Side-chain swaps in a minibinder against a YHS domain protein

A helical tyrosine, offering both an aromatic face and a hydroxyl group, distinguished this site on the YHS domain-containing protein from Rhodocytophaga aerolata. Acidic residues and small nonpolar patches lay nearby. Every structure and effect described here came from computational prediction, and none was measured.

Target sequence: MERKLAILVADLAGYTALTEAHGSFSAAQIVDKYLQIVNNSLTGSSRLVERVGDEVVIIAEIARDLVETALRLRQLANEENNFLAIHAGIHIGDLLERNGSFFGTAINLASRIASISKGGQILCSASIIKEVAEASNIEFTCLGEVSFKNLRTKIELFEIKAEPHLLPPHIDPVCRMLVLPNQAIHCQHEGKMYYFCSGECQTLFVSSPKDFASAHEDETIGS

Starting minibinder, 65 residues: MKEERLRRKARKHARYFRLYARRARAEGYSDEEVAALKADELLRDGLLQNPEMVEIMRRAYREIL

Folding the sequences together gives this model.
């Protein structure tokens, strides 16, 4: 019998850029750290039920537990030295449990919501709002309706707002690693400020700005 | 489907993969070699779990090129 569950899909933002900039040794350490962070983020009724590549599927019977898990996942990732931002998408839908695995189009929808998030952004469908709005101090920003390929209905999306007391991190446009908001290693290009995890990334950017500047614009974390 | 999710992941990172491929081609690698090398790297780094996933990603990367 299918039952209604809260679903979080999350993955690393920028893994390919990291391996190009810093090599496989650094990348392997990131994967190990990611799996630790995912496990440490699980709270309440939340549990990890699937991993395909770096994409994890976490479910919870209580929607608030899942949202708290997502917030903790982002917090732990942002607090980690030399780490990547997380893409995250949340949806509530029906799943069938069979032989310890979970099945349903709701997982695919959550995955598609996550795939359009910017690094560090947590997106959710309207179904989450109904379940948590009255019981929490969590703030949401309406992003409007979005169409997905092969889905006839539009989905109203929301962003779970960032913690107001924290400055948003920058993302290094070359390696996609998170950098401190007040990072001293930076430069200006065509009227925009870019911040870097290291002088090596800054040097790469300066030598070939067009390779990295437009990609940065597509994945900028909001200020 | 797991294959669809992996292919979506590859497409989301296509810009940075194309930058990698451009540099590798300048060093004499074919597009087939570039796609295979990147997919194998993901397995060695622990991002992929089995050879079936590697083959899915290799094909996805080749289509991007």
């Amino acid at each position: 019998m299918e039952r209604k569950l809260a679903i979080l899909v999350a993955d690393l933002a920028g893994y390919t850029a990291l391996t190009e900039a810093h090599g496989s040794f650094s990348a392997a350490q990131i994967v190990d750290k990611y799996l630790q962070i995912v496990n440490n983020s699980l709270t309440g009724s939340s549990r990890l039920v699937e991993r395909v590549g770096d994409e994890v599927v976490i479910i919870a019977e209580i929607a608030r537990d899942l949202v708290e898990t997502a917030l903790r996942l982002r917090q732990l990732a942002n607090e980690e030295n030399n780490f990547l931002a997380i893409h995250a998408g949340i949806h509530i839908g029906d799943l069938l449990e069979r032989n310890g695995s979970f099945f349903g189009t709701a997982i695919n929808l959550a995955s598609r919501i996550a795939s359009i998030s910017k690094g560090g952004q947590i997106l959710c469908s309207a179904s989450i709002i109904k379940e948590v709005a009255e019981a929490s101090n969590i703030e949401f920003t309406c992003l409007g309706e979005v169409s997905f390929k092969n889905l006839r209905t539009k989905i109203e999306l929301f962003e779970i707002k960032a913690e107001p007391h924290l400055l948003p991190p920058h993302i290094d446009p070359v390696c996609r690693m998170l950098v401190l908001p007040n990072q001293a290693i930076h430069c200006q290009h065509e009227g925009k400020m870019y911040y870097f995890c290291s002088g090596e990334c800054q040097t790469l950017f300066v030598s070939s700005p067009k390779d990295f500047a437009s990609a940065h614009e597509d994945e900028t974390i909001g200020s | 489907m797991k294959e669809e999710r992996l292919r979506r992941k590859a497409r989301k990172h296509a810009r940075y993969f194309r930058l990698y491929a451009r540099r590798a081609r300048a060093e004499g690698y074919s597009d087939e070699e570039v796609a295979a090398l990147k997919a194998d790297e993901l397995l060695r780094d622990g991002l992929l779990q089995n050879p079936e996933m590697v083959e899915i990603m290799r094909r996805a990367y080749r289509e991007i090129l």

The binder laid its first helix along the site, while its second helix and the following loop covered the target's Y15. Each variant was made from the parent, meaning the best design up to that point.

1. The variant with Y to S at position 61 was predicted to bind far less tightly than the parent. This helix 3 tyrosine had only grazed the target's T16, yet with serine no reliable complex emerged. So faint a contact did not explain the loss; perhaps the ring supported the binder's own fold.

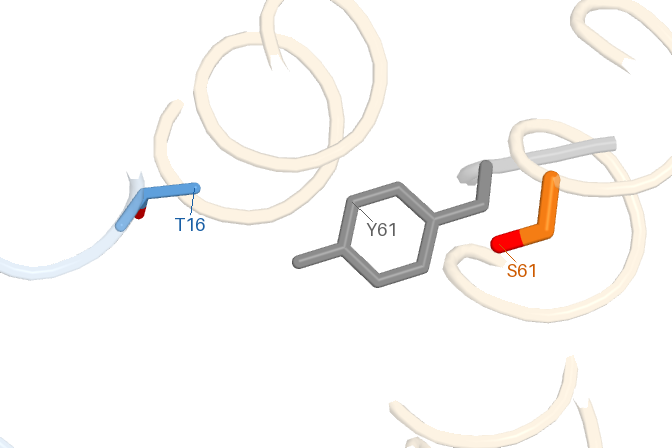
Y to S at position 61 beside target T16, with the old side chain gray, the new one orange and target residues blue. These views use one predicted model apiece and draw its polar contacts as dashes; the text counts only contacts that most of the models share.

2. Swapping K to S at position 2 and K to Y at position 9 gave much worse predicted binding. In helix 1, K2 had rested on the target's V52, while K9 had formed salt bridges with target D11 and D54 and a hydrogen bond to the L12 backbone. The binding mode became uncertain, and this pair alone could not assign blame.

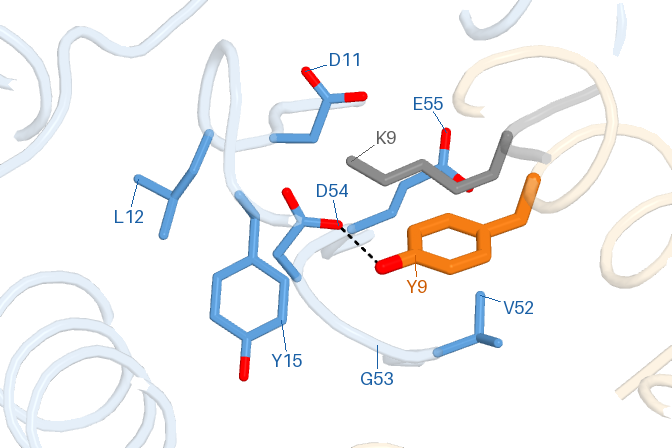
K to Y at position 9, with target D11, L12, Y15 and V52 through E55.

3. With L to T at position 47, the modelled binder held the target far more loosely. This loop leucine had nestled against target Y15, V31 and D54. Threonine, shorter and more polar, probably could not fill that largely hydrophobic space, and no dependable placement was found.

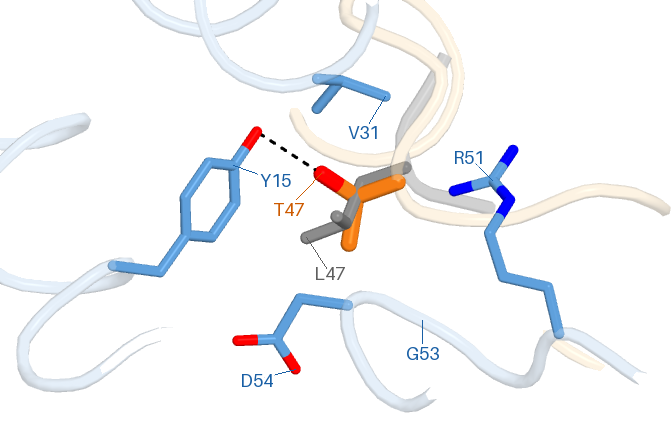
L to T at position 47, with target Y15, V31, R51, G53 and D54.

4. With E to K at position 4 and Q to H at position 49 in place, the binder was expected to bind worse. Position 4, in helix 1, lost a marginal contact with target N108. In the loop, Q49 had lain against target R51 and hydrogen-bonded to the G53 backbone, whereas histidine merely brushed both. That lost bond was a plausible but unisolated cause.

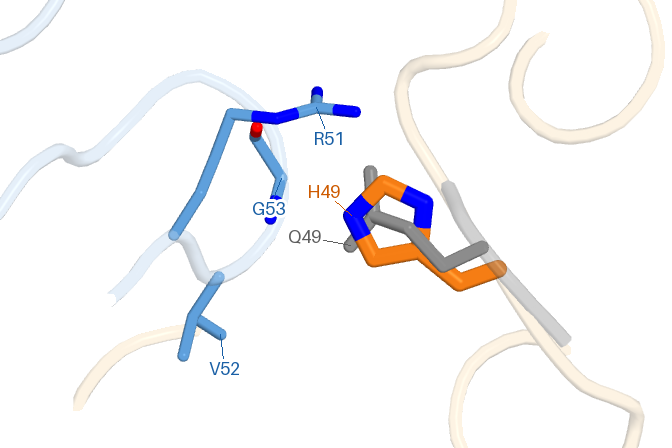
Q to H at position 49, with target R51, V52 and G53.

5. As a result of K to Y at position 9 alone, predicted affinity fell sharply. Again no convincing complex formed, so this swap was sufficient for a loss like that of variant 2. The target's D11 and D54 apparently needed a positive partner, which a bulky neutral ring could not supply.

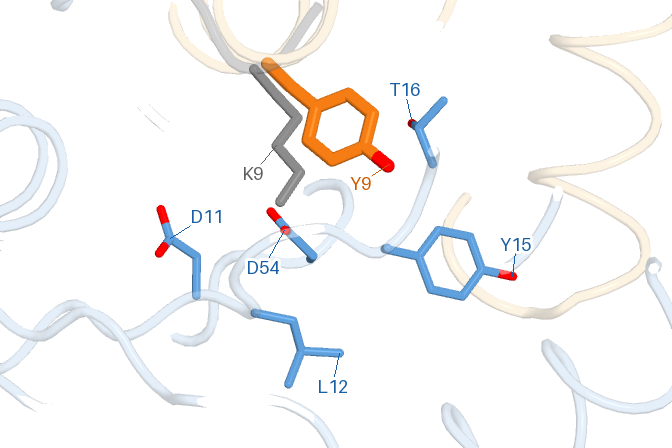
K to Y at position 9, with target D11, L12, Y15, T16 and D54.

6. The variant with D to N at position 45 was predicted to bind more tightly and became the parent. This helix 2 residue kept its hydrogen bond to target Y15 and its contact with S24, and now reached A28 too. Binder R8 also settled against target R112. A neutral amide probably cost less to bury there than a carboxylate.

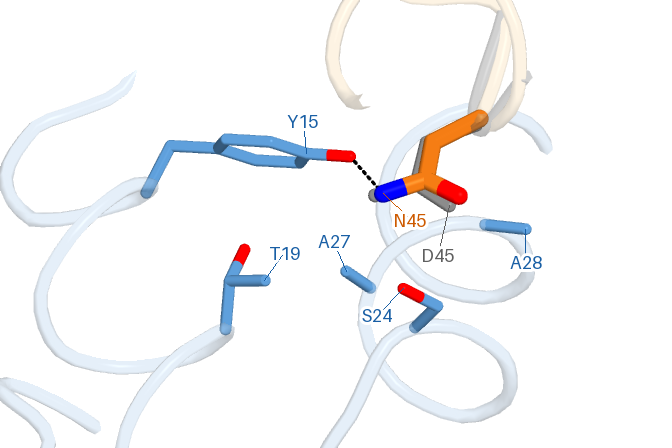
D to N at position 45, with target Y15, T19, S24, A27 and A28.

7. Swapping E to K at position 4 and R to L at position 5 gave far worse computed binding. E4 had no stable partner, but R5, in helix 1, had bridged target E50 and E55 while lying on V52. The complex could no longer be placed reliably. Since variant 4 had stayed docked with K4, losing the arginine was the likelier cause, though it was never tested alone.

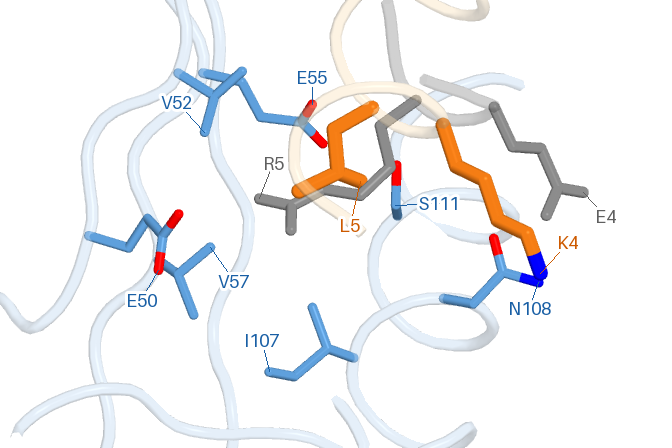
R to L at position 5 and E to K at position 4, with target E50, V52, E55, V57, I107, N108 and S111.

8. With K to V at position 38, the binder was modelled as binding much more loosely. In the current parent, this helix 2 lysine formed a salt bridge with target E20. Valine lacked both reach and charge and suits helices poorly, any of which might explain why no credible arrangement remained.

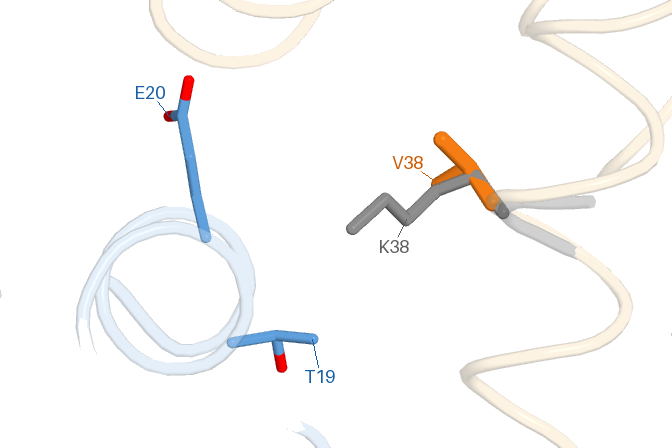
K to V at position 38, with target T19 and E20.

9. With A to E at position 14 and L to F at position 48, the binder was expected to bind worse. Position 14, in helix 1, made no lasting target contact either way. In the loop, F48 pressed more fully on target G53, and neighboring L47 gained contacts. However, binder R5 lost its packing against target V52 and E55, and binder K12 against H87. Local gains thus came with losses along helix 1, attributable to neither swap alone.

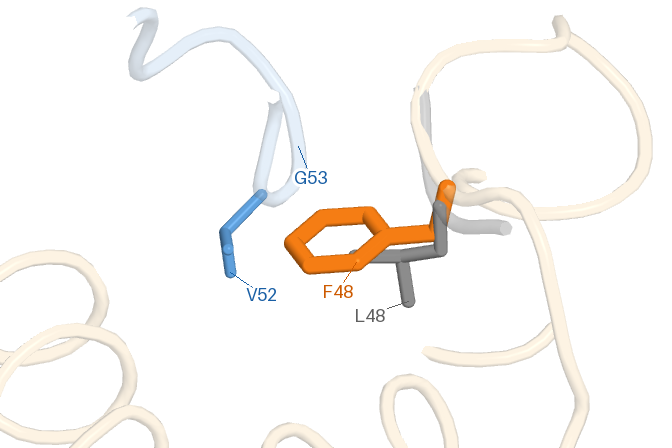
L to F at position 48, with target V52 and G53.

10. As a result of K to R at position 12 and Q to E at position 49, predicted affinity decreased. In helix 1, arginine kept the lysine's contacts with target H87 and S115 and added a hydrogen bond to the S117 backbone. E49 lost the bond to the target's G53 backbone and scarcely reached R51, despite their opposite charges. Binder R5, N45 and M53 also lost some packing. As in variant 4, suspicion fell on replacing Q49, without proof.

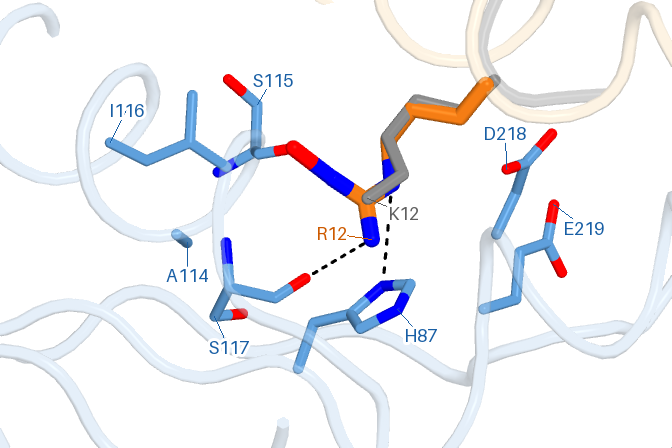
K to R at position 12, with target H87, A114 through S117, D218 and E219.

11. The variant with L to E at position 19 and N to V at position 45 was predicted to bind far less tightly. L19, in helix 1, had leaned on target D211; glutamate, possibly repelled, made no lasting contact. V45 still touched target S24 and A28 but could not hydrogen-bond to Y15. Either swap could have contributed.

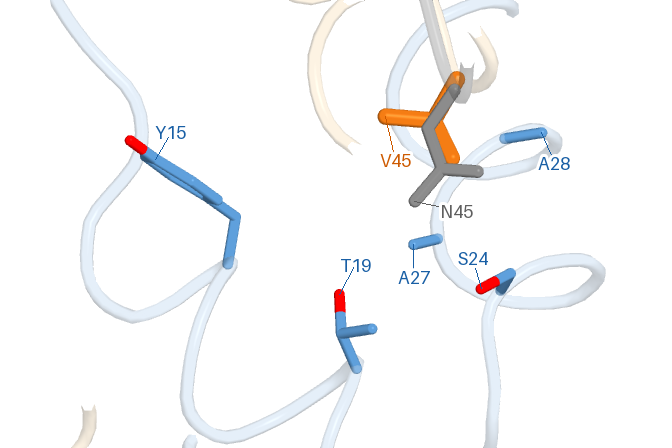
N to V at position 45, with target Y15, T19, S24, A27 and A28.

12. Swapping L to N at position 19 gave worse modelled binding. The contact with target D211 vanished, as did binder R22's salt bridge to it, binder Y16's bond to the target's P173 backbone and binder K12's packing on H87. Leucine's nonpolar bulk seemed to seat this stretch of helix 1 better than either polar replacement.

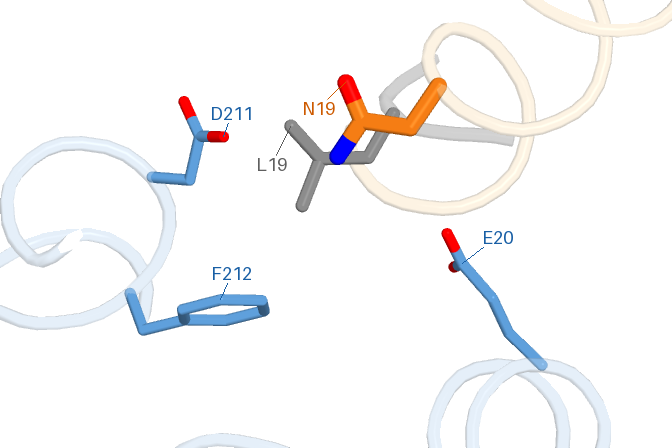
L to N at position 19, with target E20, D211 and F212.

13. With R to I at position 22, the binder was predicted to hold the target more loosely. This arginine, late in helix 1, had formed a salt bridge with target D211, whereas isoleucine found no partner. The swap also put a neutral, branched side chain near an acidic surface, so the bridge itself was not necessarily the cause.

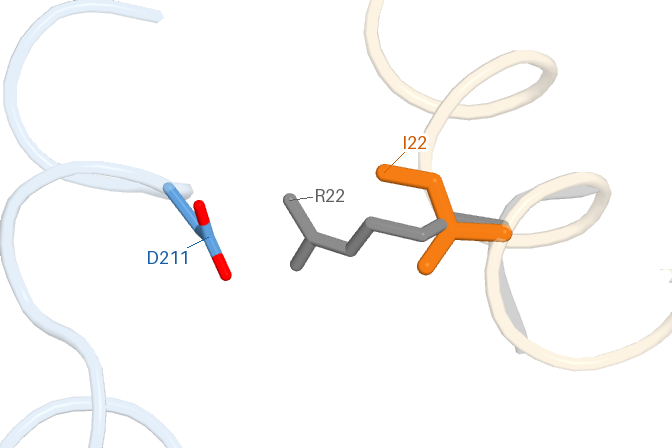
R to I at position 22, with target D211.

14. With L to F at position 42, the binder was expected to bind better, and this variant became the parent. The helix 2 leucine had touched only target Y15, while phenylalanine covered T16 as well. Binder K38 and Y61 gained hydrogen bonds to target T19 and T16, respectively, although binder E41 lost contact with T19. The broader ring probably fitted this surface more completely.

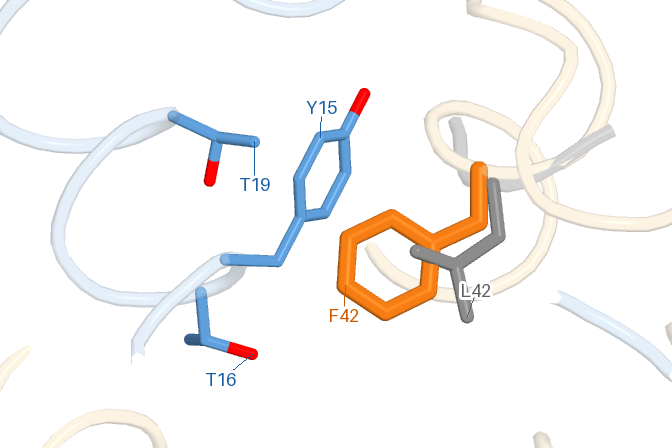
L to F at position 42, with target Y15, T16 and T19.

15. After R to K at position 22, predicted affinity held about steady, and the parent was retained. Lysine, like isoleucine, made no persistent contact with target D211. The salt bridge therefore appeared dispensable, and general positive charge or compatibility with the helix may have mattered more.

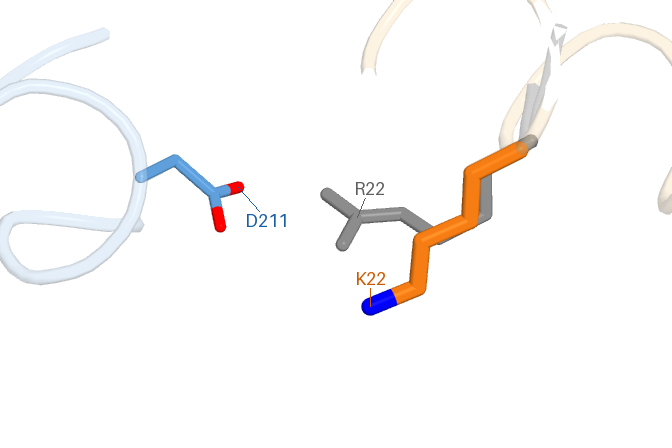
R to K at position 22, with target D211.

16. The variant with K to Q at position 12 and M to E at position 53 was predicted to bind more tightly and became the parent. Q12 kept the hydrogen bond to the target's S115 backbone but gave up packing on H87 and S115. In helix 3, position 53 traded contact with target V52 for a hydrogen bond to the G53 backbone, which binder Q49 relinquished. Binder L47 gained a backbone bond with target D54, and binder F42 reached T19. Neither swap could be credited separately.

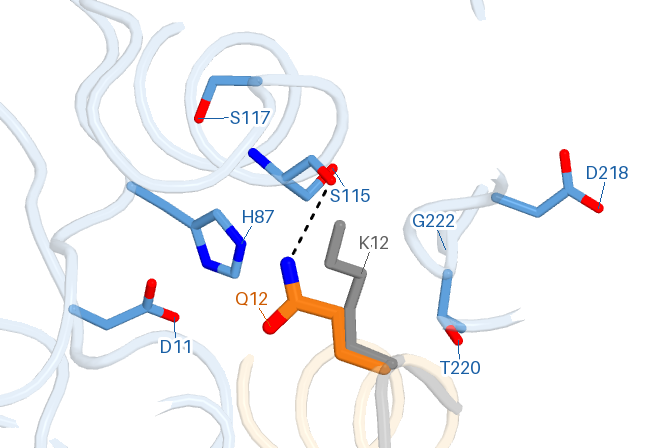
K to Q at position 12, with target D11, H87, S115, S117, D218, T220 and G222.

Variant 16 was the best design overall, carrying Q12, F42, N45 and E53. Its complex was confidently modelled, and its predicted binding was far better than that of the starting design.

Final sequence: MKEERLRRKARQHARYFRLYARRARAEGYSDEEVAALKADEFLRNGLLQNPEEVEIMRRAYREIL

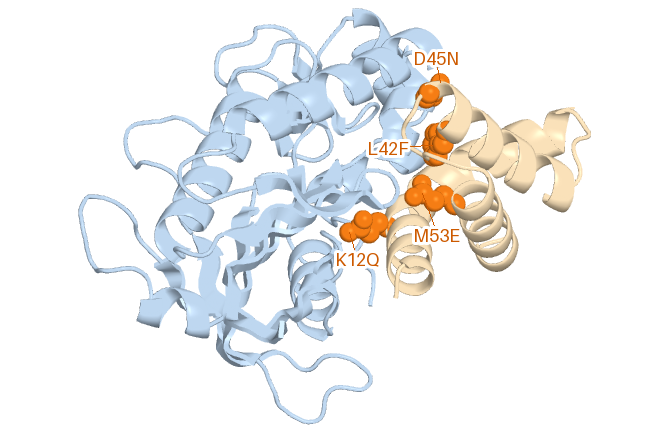
The final complex, with the target pale blue, the binder pale orange and side chains that differ from the start as orange spheres.

The predictions favored positive side chains facing the target's acids: binder K9 at D11 and D54, K38 at E20 and, less certainly, R5 at E50 and E55. Around target Y15, they favored leucine at binder position 47, an aromatic ring at 42 and a neutral hydrogen-bonding amide at 45. Near target D211, they preferred leucine at binder position 19 and either arginine or lysine at 22. Binder Q12 and E53 were supported only as a pair, and keeping Q49 only by combined swaps. The changes to avoid were removing the positive charges that faced those acids, making positions 19 or 47 polar, and shrinking binder Y61, however little it touched the target.